Side-chain edits in a minibinder for a STAS/SEC14 domain-containing protein

The target is a STAS/SEC14 domain-containing protein from Parvularculaceae.

Target sequence: MAEAAQLQIQDDIARAFSVKAQRTFYRENNQVYAIVGANPELKVVSDVWFDRFDTQQEFQDVLKYILSLFHTGRYRYWLADLRFLKSEFGDSEHWLVNTLVPAIVGAGLQREAVVLPDTSSCDDVKKMYSTATHALEVLADEKIRGFHDIALARRWLLEGETP

Starting binder sequence: SKKYDYLVYTLKELKGVKTPEEFEKKMKELIEKAKKEGNKELLSFLKDFESEGNQYMEKHGEKDIKKVLYYLLFHFIRQ

Backbone model:
Amino acid sequence: MAEAAQLQIQDDIARAFSVKAQRTFYRENNQVYAIVGANPELKVVSDVWFDRFDTQQEFQDVLKYILSLFHTGRYRYWLADLRFLKSEFGDSEHWLVNTLVPAIVGAGLQREAVVLPDTSSCDDVKKMYSTATHALEVLADEKIRGFHDIALARRWLLEGETP
Amino acid sequence: SKKYDYLVYTLKELKGVKTPEEFEKKMKELIEKAKKEGNKELLSFLKDFESEGNQYMEKHGEKDIKKVLYYLLFHFIRQ
Repeated sequence: MAEAAQLQIQDDIARAFSVKAQRTFYRENNQVYAIVGANPELKVVSDVWFDRFDTQQEFQDVLKYILSLFHTGRYRYWLADLRFLKSEFGDSEHWLVNTLVPAIVGAGLQREAVVLPDTSSCDDVKKMYSTATHALEVLADEKIRGFHDIALARRWLLEGETP
Repeated sequence: SKKYDYLVYTLKELKGVKTPEEFEKKMKELIEKAKKEGNKELLSFLKDFESEGNQYMEKHGEKDIKKVLYYLLFHFIRQ
């Protein structure tokens, strides 16, 4: 079921990065809220989010799965697509800081590109994620960067920043 | 919201801060600067930011300021 649905979804991330869906995540009423893809040849893990997740466990389940992919040693690049995400993350701050982020970095993460929606002053969730991405650019010594253009995101993620 | 601007500003000013003692010193400097400039909204934000950081360090025994700053980012961004 999940594999067939993923094959029917046109996804500009899947075309740009040649990722294959690895797991589809469902919330109440079989609503898809995230798809994690991977391309081991390019060493990329991708996550695309749809609408909302309902619980902190649902949020963490996706990130734990991404961590499990990095633990294989086959990946270095992380592409997060937040353009369609409408829910805020919740009470996971301590876990993110002390468990998830250090573990992914320790498993070989080199760069993360975040694809963000176009700016909208009326959408607090989109402003929240754009703001978080800009702050993380500062804190992560430029290992994380936000983009509106997928081709630019791909170039930076795979090739790094050129002066 | 100006809160997001204050958050990004504060995190940029704290770049390179590594110890709780450096965090305390820098937060004092930022608070005094906001007082001098009469920026009451930034001053209120900075006091809340410092208080939350101190509470997190005390509750978890955390001394790695980079981890504290990541926590503070996620805490204040979610409101």

All structures and binding effects described here are computed predictions, not measurements.

The first candidate changes phenylalanine 74 to methionine and isoleucine 77 to serine, both in the binder's fourth helix. This variant is predicted to bind worse than the starting design, which serves as the baseline. The edits remove an aromatic ring and make a hydrophobic position polar, but neither design has a reliable placement on the target, so contacts cannot explain the difference.

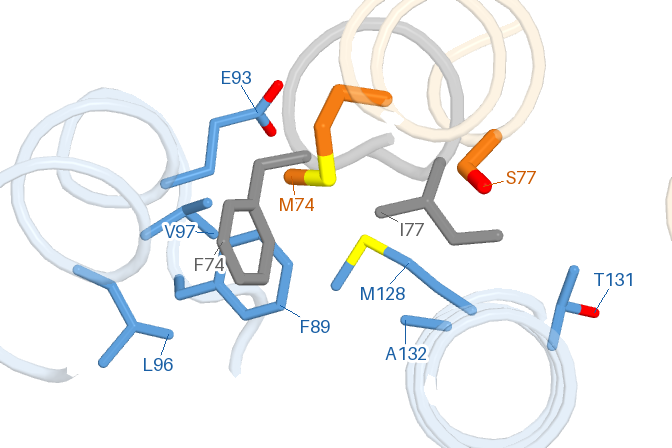
Phenylalanine 74 to methionine and isoleucine 77 to serine near target Phe89, Val97 and Ala132, with old side chains gray, new ones orange and target residues blue. Only one of the repeated predictions is pictured each time, with dashes for its possible hydrogen bonds; the description keeps to bonds found in a majority of the models.

With leucine 73 changed to phenylalanine in the same helix, the binder is expected to bind less readily. The ring is larger and more rigid than leucine, though whether it crowds anything is unclear while the binding geometry is uncertain.

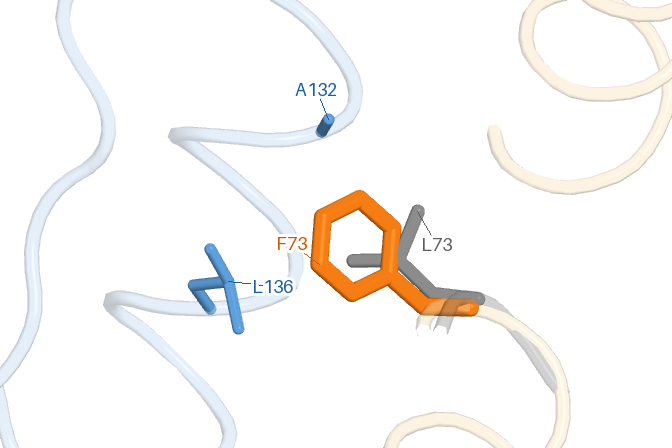
Leucine 73 to phenylalanine beside target Ala132 and Leu136, with the old binder superimposed on the new pose.

Introduced into the binder, isoleucine 77 to leucine leaves the predicted affinity about the same. The two side chains share their size and hydrophobicity, and neither yields a well-defined complex. The baseline keeps isoleucine.

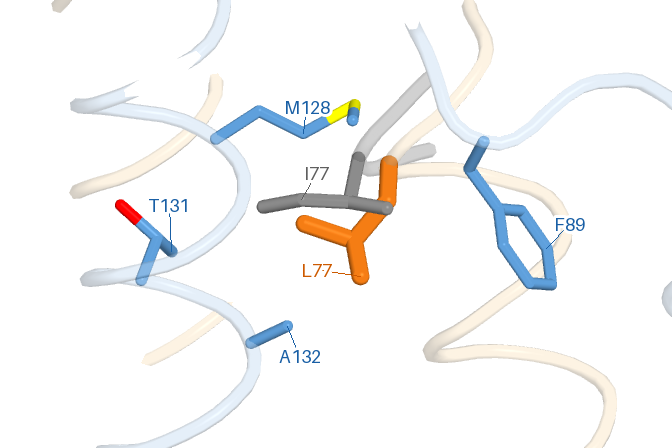
Isoleucine 77 to leucine near target Phe89, Met128, Thr131 and Ala132.

The variant combining lysine 12 to alanine, in the first helix, with leucine 73 to asparagine is predicted to bind worse. One edit removes a charge and the other replaces hydrocarbon with a polar amide. Their effects cannot be separated, and the placement remains doubtful.

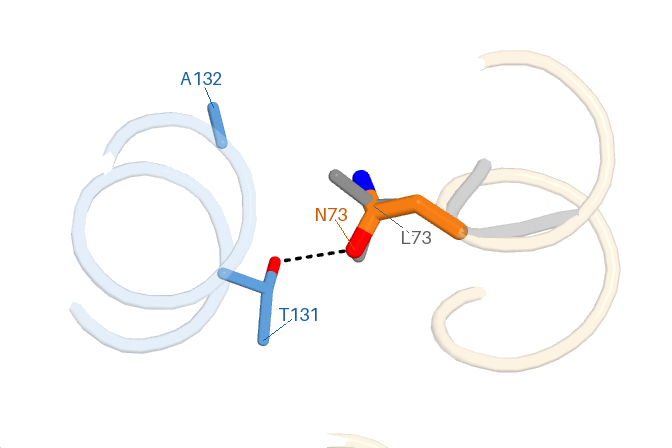
Leucine 73 to asparagine near target Thr131 and Ala132, with the old binder superimposed on the new pose.

After arginine 78 is changed to phenylalanine, at the end of the fourth helix, the modelled binder engages the target less readily. A flexible, charged hydrogen-bond donor gives way to a nonpolar ring, with no dependable contacts to show which property matters.

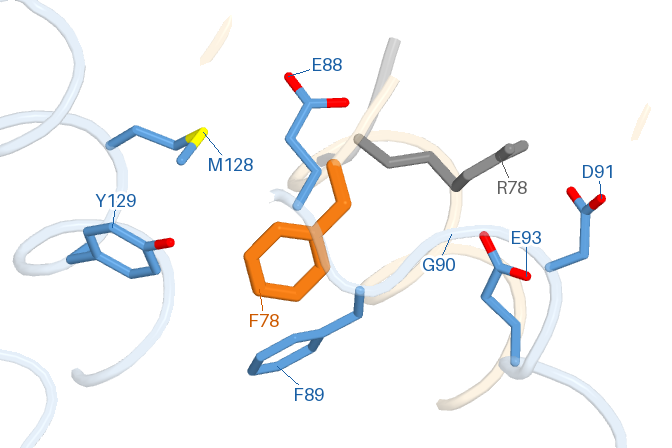
Arginine 78 to phenylalanine among target Glu88, Phe89, Asp91, Glu93 and Met128.

Arginine 78 to alanine gives a computed affinity that is roughly conserved. Since alanine also removes the charge, the penalty for phenylalanine may come from the ring itself, a tentative inference while the complex is unresolved. Arginine stays in the baseline.

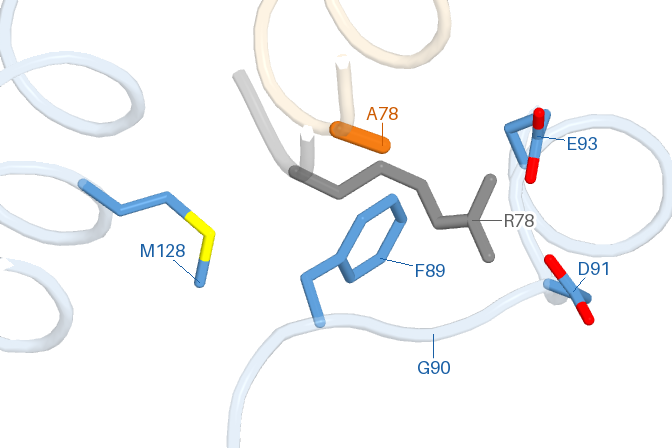
Arginine 78 to alanine near target Phe89, Asp91, Glu93 and Met128.

A candidate with lysine 15 to glutamine, in the loop after the first helix, and leucine 69 to phenylalanine, in the fourth, is predicted to bind worse. The lost charge or the added bulk could be responsible, and no trustworthy interface distinguishes them.

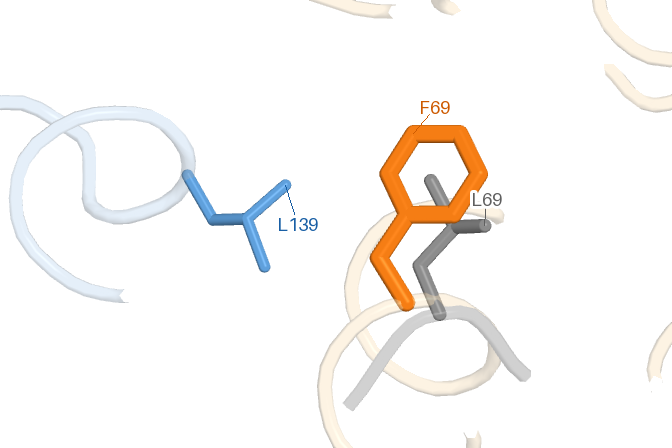
Leucine 69 to phenylalanine beside target Leu139.

Carrying tyrosine 70 to arginine and phenylalanine 74 to leucine, the binder is expected to bind less readily. Two rings about one helical turn apart are lost together, making that face less hydrophobic, but the docking is too uncertain to link this to the result.

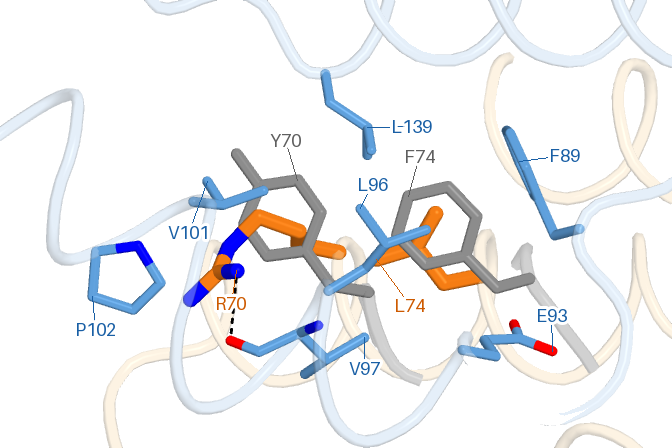
Tyrosine 70 to arginine and phenylalanine 74 to leucine near target Phe89, Leu96, Val97 and Leu139.

Introduced together, isoleucine 77 to glutamine and arginine 78 to phenylalanine compromise the predicted affinity. Phe78 is already unfavorable alone, and a polar neighbor neither rescues it nor settles the binder's position.

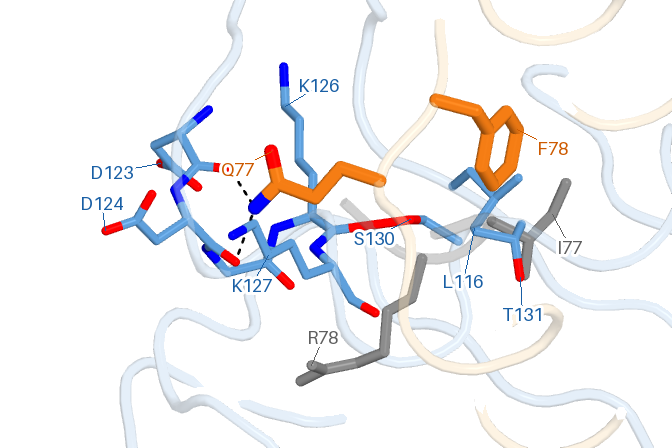
Isoleucine 77 to glutamine and arginine 78 to phenylalanine near target Asp124, Lys127 and Thr131, with the old binder superimposed on the new pose.

The tyrosine 56 to alanine variant, edited in the third helix, is predicted to bind about as well as the baseline and is not retained. Removing a whole phenol group has little effect, although without a defined complex this says little about its role.

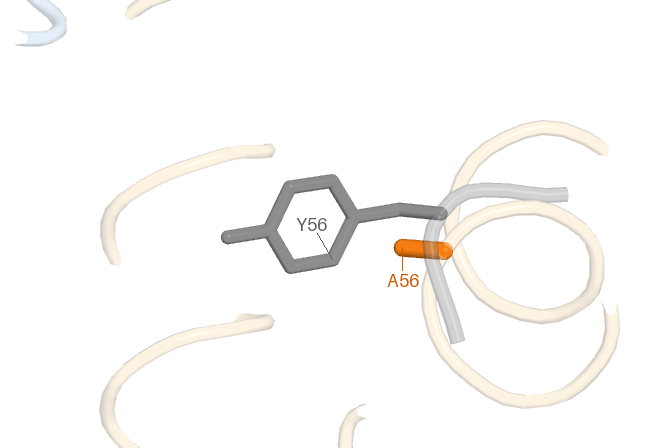
Tyrosine 56 to alanine, with the old binder superimposed on the new pose and no target residue close enough to draw.

With leucine 69 changed to phenylalanine and phenylalanine 74 to leucine, the modelled binder engages the target less readily. This moves a ring along the helix without altering composition, suggesting that the arrangement of hydrophobic groups matters. The orientation on the target is still unclear.

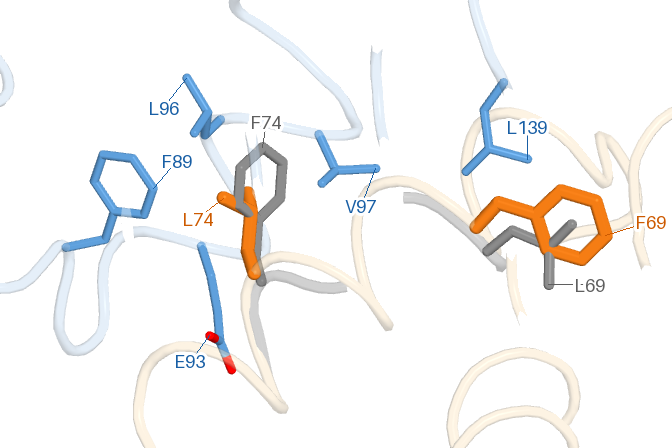
Leucine 69 to phenylalanine and phenylalanine 74 to leucine near target Phe89, Leu96, Val97 and Leu139.

Tyrosine 4 to tryptophan, in the first helix, together with lysine 15 to glutamate, lowers the computed affinity. The pair enlarges a ring and reverses a charge, and no credible contacts single out either edit.

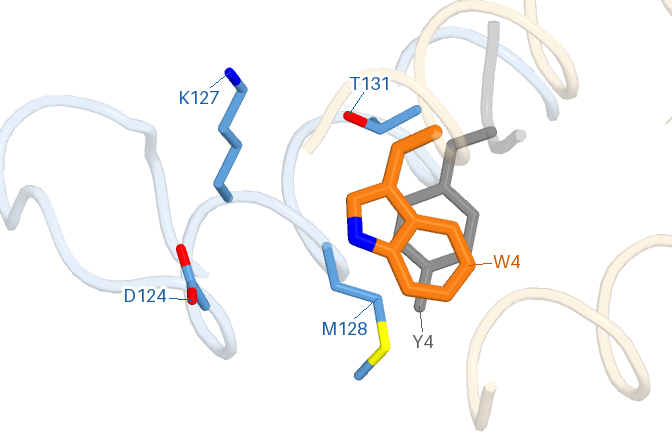
Tyrosine 4 to tryptophan near target Asp124, Lys127, Met128 and Thr131.

The variant with tyrosine 4 to aspartate and isoleucine 77 to alanine is predicted to bind better, and both edits enter the baseline. The binder now occupies a well-defined site. Its Asp4 lies against target Thr131 and hydrogen bonds to it, while its Ala77 rests on target Thr131 and Ala132. Both new side chains are smaller, which plausibly lets the binder approach this target helix closely, with the carboxylate providing a partner for the threonine. The gain belongs to the pair.

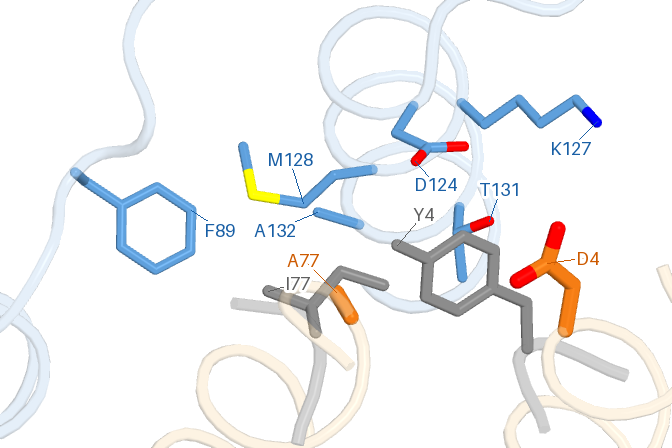
Tyrosine 4 to aspartate and isoleucine 77 to alanine near target Met128, Thr131 and Ala132.

With arginine 78 changed to lysine, the binder is expected to bind more readily still, and the edit is carried forward. Arginine forms salt bridges with target Glu88 and Glu93, hydrogen bonds to the Gly90 backbone and lies against Phe89 and Met128. Lysine preserves most of this, but pairs with target Asp91 in place of Glu88. Elsewhere, binder Tyr56 loses a hydrogen bond to target Asn98. The compact amine may fit this acidic loop better than the broad guanidinium, although the contacts alone do not establish why.

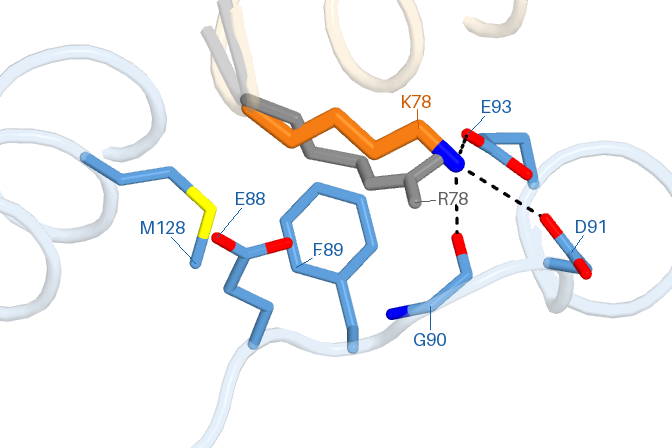
Arginine 78 to lysine among target Glu88, Gly90, Asp91 and Glu93.

Introduced into the binder, leucine 11 to isoleucine and phenylalanine 74 to glutamate severely compromise the predicted affinity. In the baseline, Leu11 of the first helix touches target Ala135 and Leu139, while Phe74 sits among target Phe89, Glu93, Leu96, Val97 and Leu136. The candidate loses its defined placement altogether. A carboxylate in a largely hydrophobic patch, beside another glutamate, is the likelier cause, but the edit at position 11 may contribute.

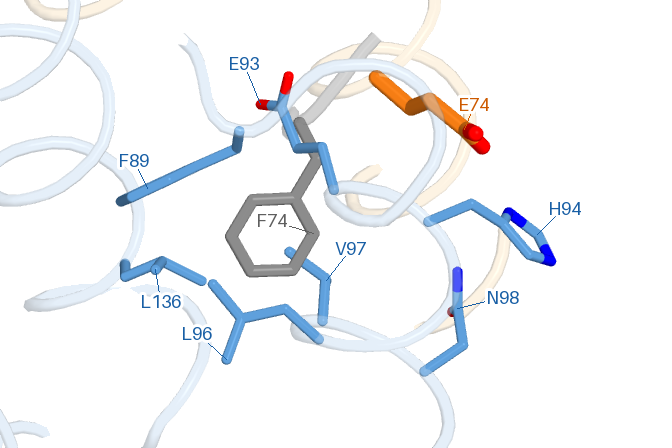
Phenylalanine 74 to glutamate among target Phe89, Glu93, Leu96, Val97 and Leu136.

The variant with alanine 77 to leucine and lysine 78 to arginine is predicted to bind far worse. Neither the contact of Ala77 with target Ala132 nor the salt bridges of Lys78 can be traced, because the complex again becomes uncertain. This sequence differs only at position 77 from the earlier, well-placed design with Asp4, Ala77 and Arg78, which ties the lost placement to leucine. It is probably too large for the space, and the same limit would explain why exchanging isoleucine for leucine brought no gain.

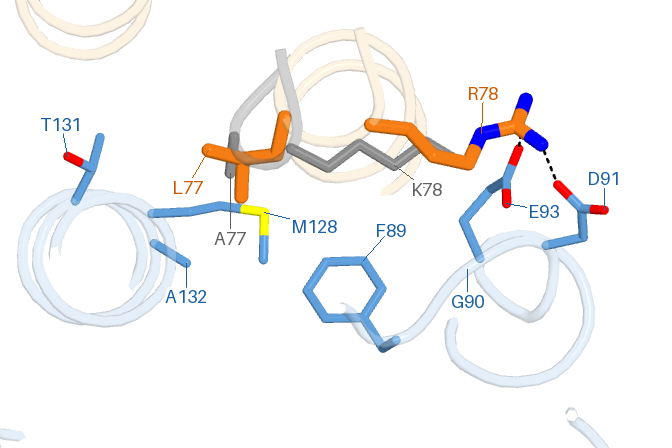
Alanine 77 to leucine and lysine 78 to arginine near target Asp91, Glu93, Thr131 and Ala132.

With lysine 66 changed to leucine and leucine 73 to isoleucine, both in the fourth helix, the binder is expected to bind far more readily, and this becomes the baseline. Lys66 forms a salt bridge with target Asp141, whereas Leu66 only grazes target Leu139. Ile73 meets the same target residues as leucine: Ala132, Ala135, Leu136 and Leu139. Binder Leu7 gains contact with target Ala135 and binder Ala77 regains target Thr131, while binder Tyr70 loses a hydrogen bond to the Leu139 backbone. A slight reseating may improve hydrophobic fit enough to outweigh the lost polar bonds, but neither edit can be credited alone.

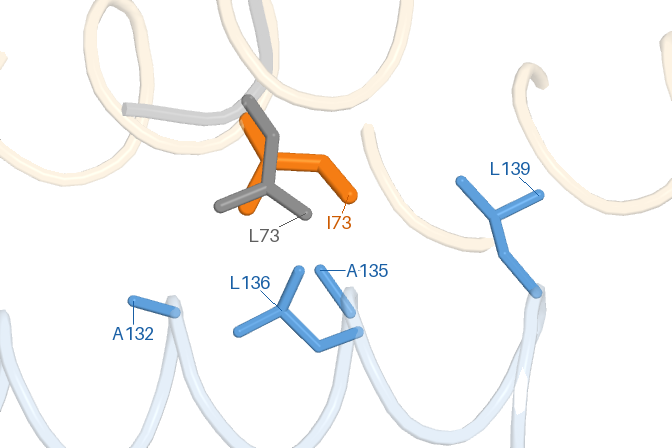
Leucine 73 to isoleucine against target Ala132, Ala135, Leu136 and Leu139.

This design is the best overall and is predicted to bind far better than the start, through a confidently modelled interface. It carries Asp4, Leu66, Ile73, Ala77 and Lys78.

Final binder sequence: SKKDDYLVYTLKELKGVKTPEEFEKKMKELIEKAKKEGNKELLSFLKDFESEGNQYMEKHGEKDILKVLYYLIFHFAKQ

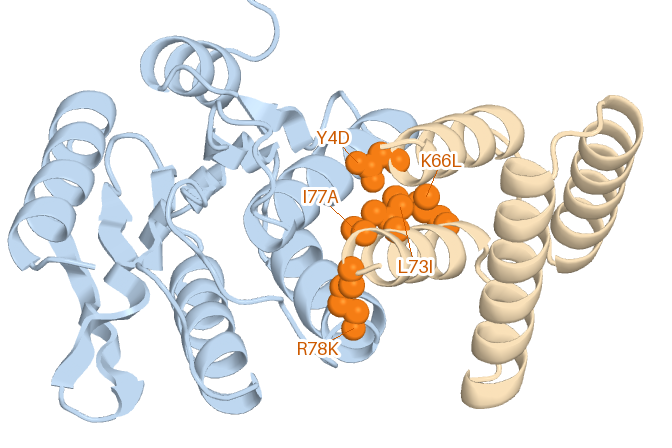
The final complex, with the target pale blue, the binder pale orange and side chains that differ from the start as orange spheres.

The predictions favor a binder whose fourth helix presents a closely fitting hydrophobic face. Phe74 covers the target patch around Phe89, Leu96, Val97 and Leu136, and Ile73 follows the target helix from Ala132 to Leu139. Binder Leu7, Leu11, Leu69 and Tyr70 extend this surface over target Ala135, Leu136, Val138 and Leu139. Position 77 appears to need a small side chain, with alanine favored opposite target Thr131 and Ala132.

Polar groups are favored at the margins: binder Asp4 at target Thr131, binder Lys78 at target Glu93 and the Gly90 backbone, and binder Lys15 and Tyr56 hydrogen bonding to the target's Val138 backbone and His94, respectively. The salt bridge to target Asp141 appears dispensable. The predictions argue against bulk at binder position 77, phenylalanine at 73 or 78 and, on the evidence of paired edits only, a polar residue at 73 or replacement of Phe74, especially by an acid.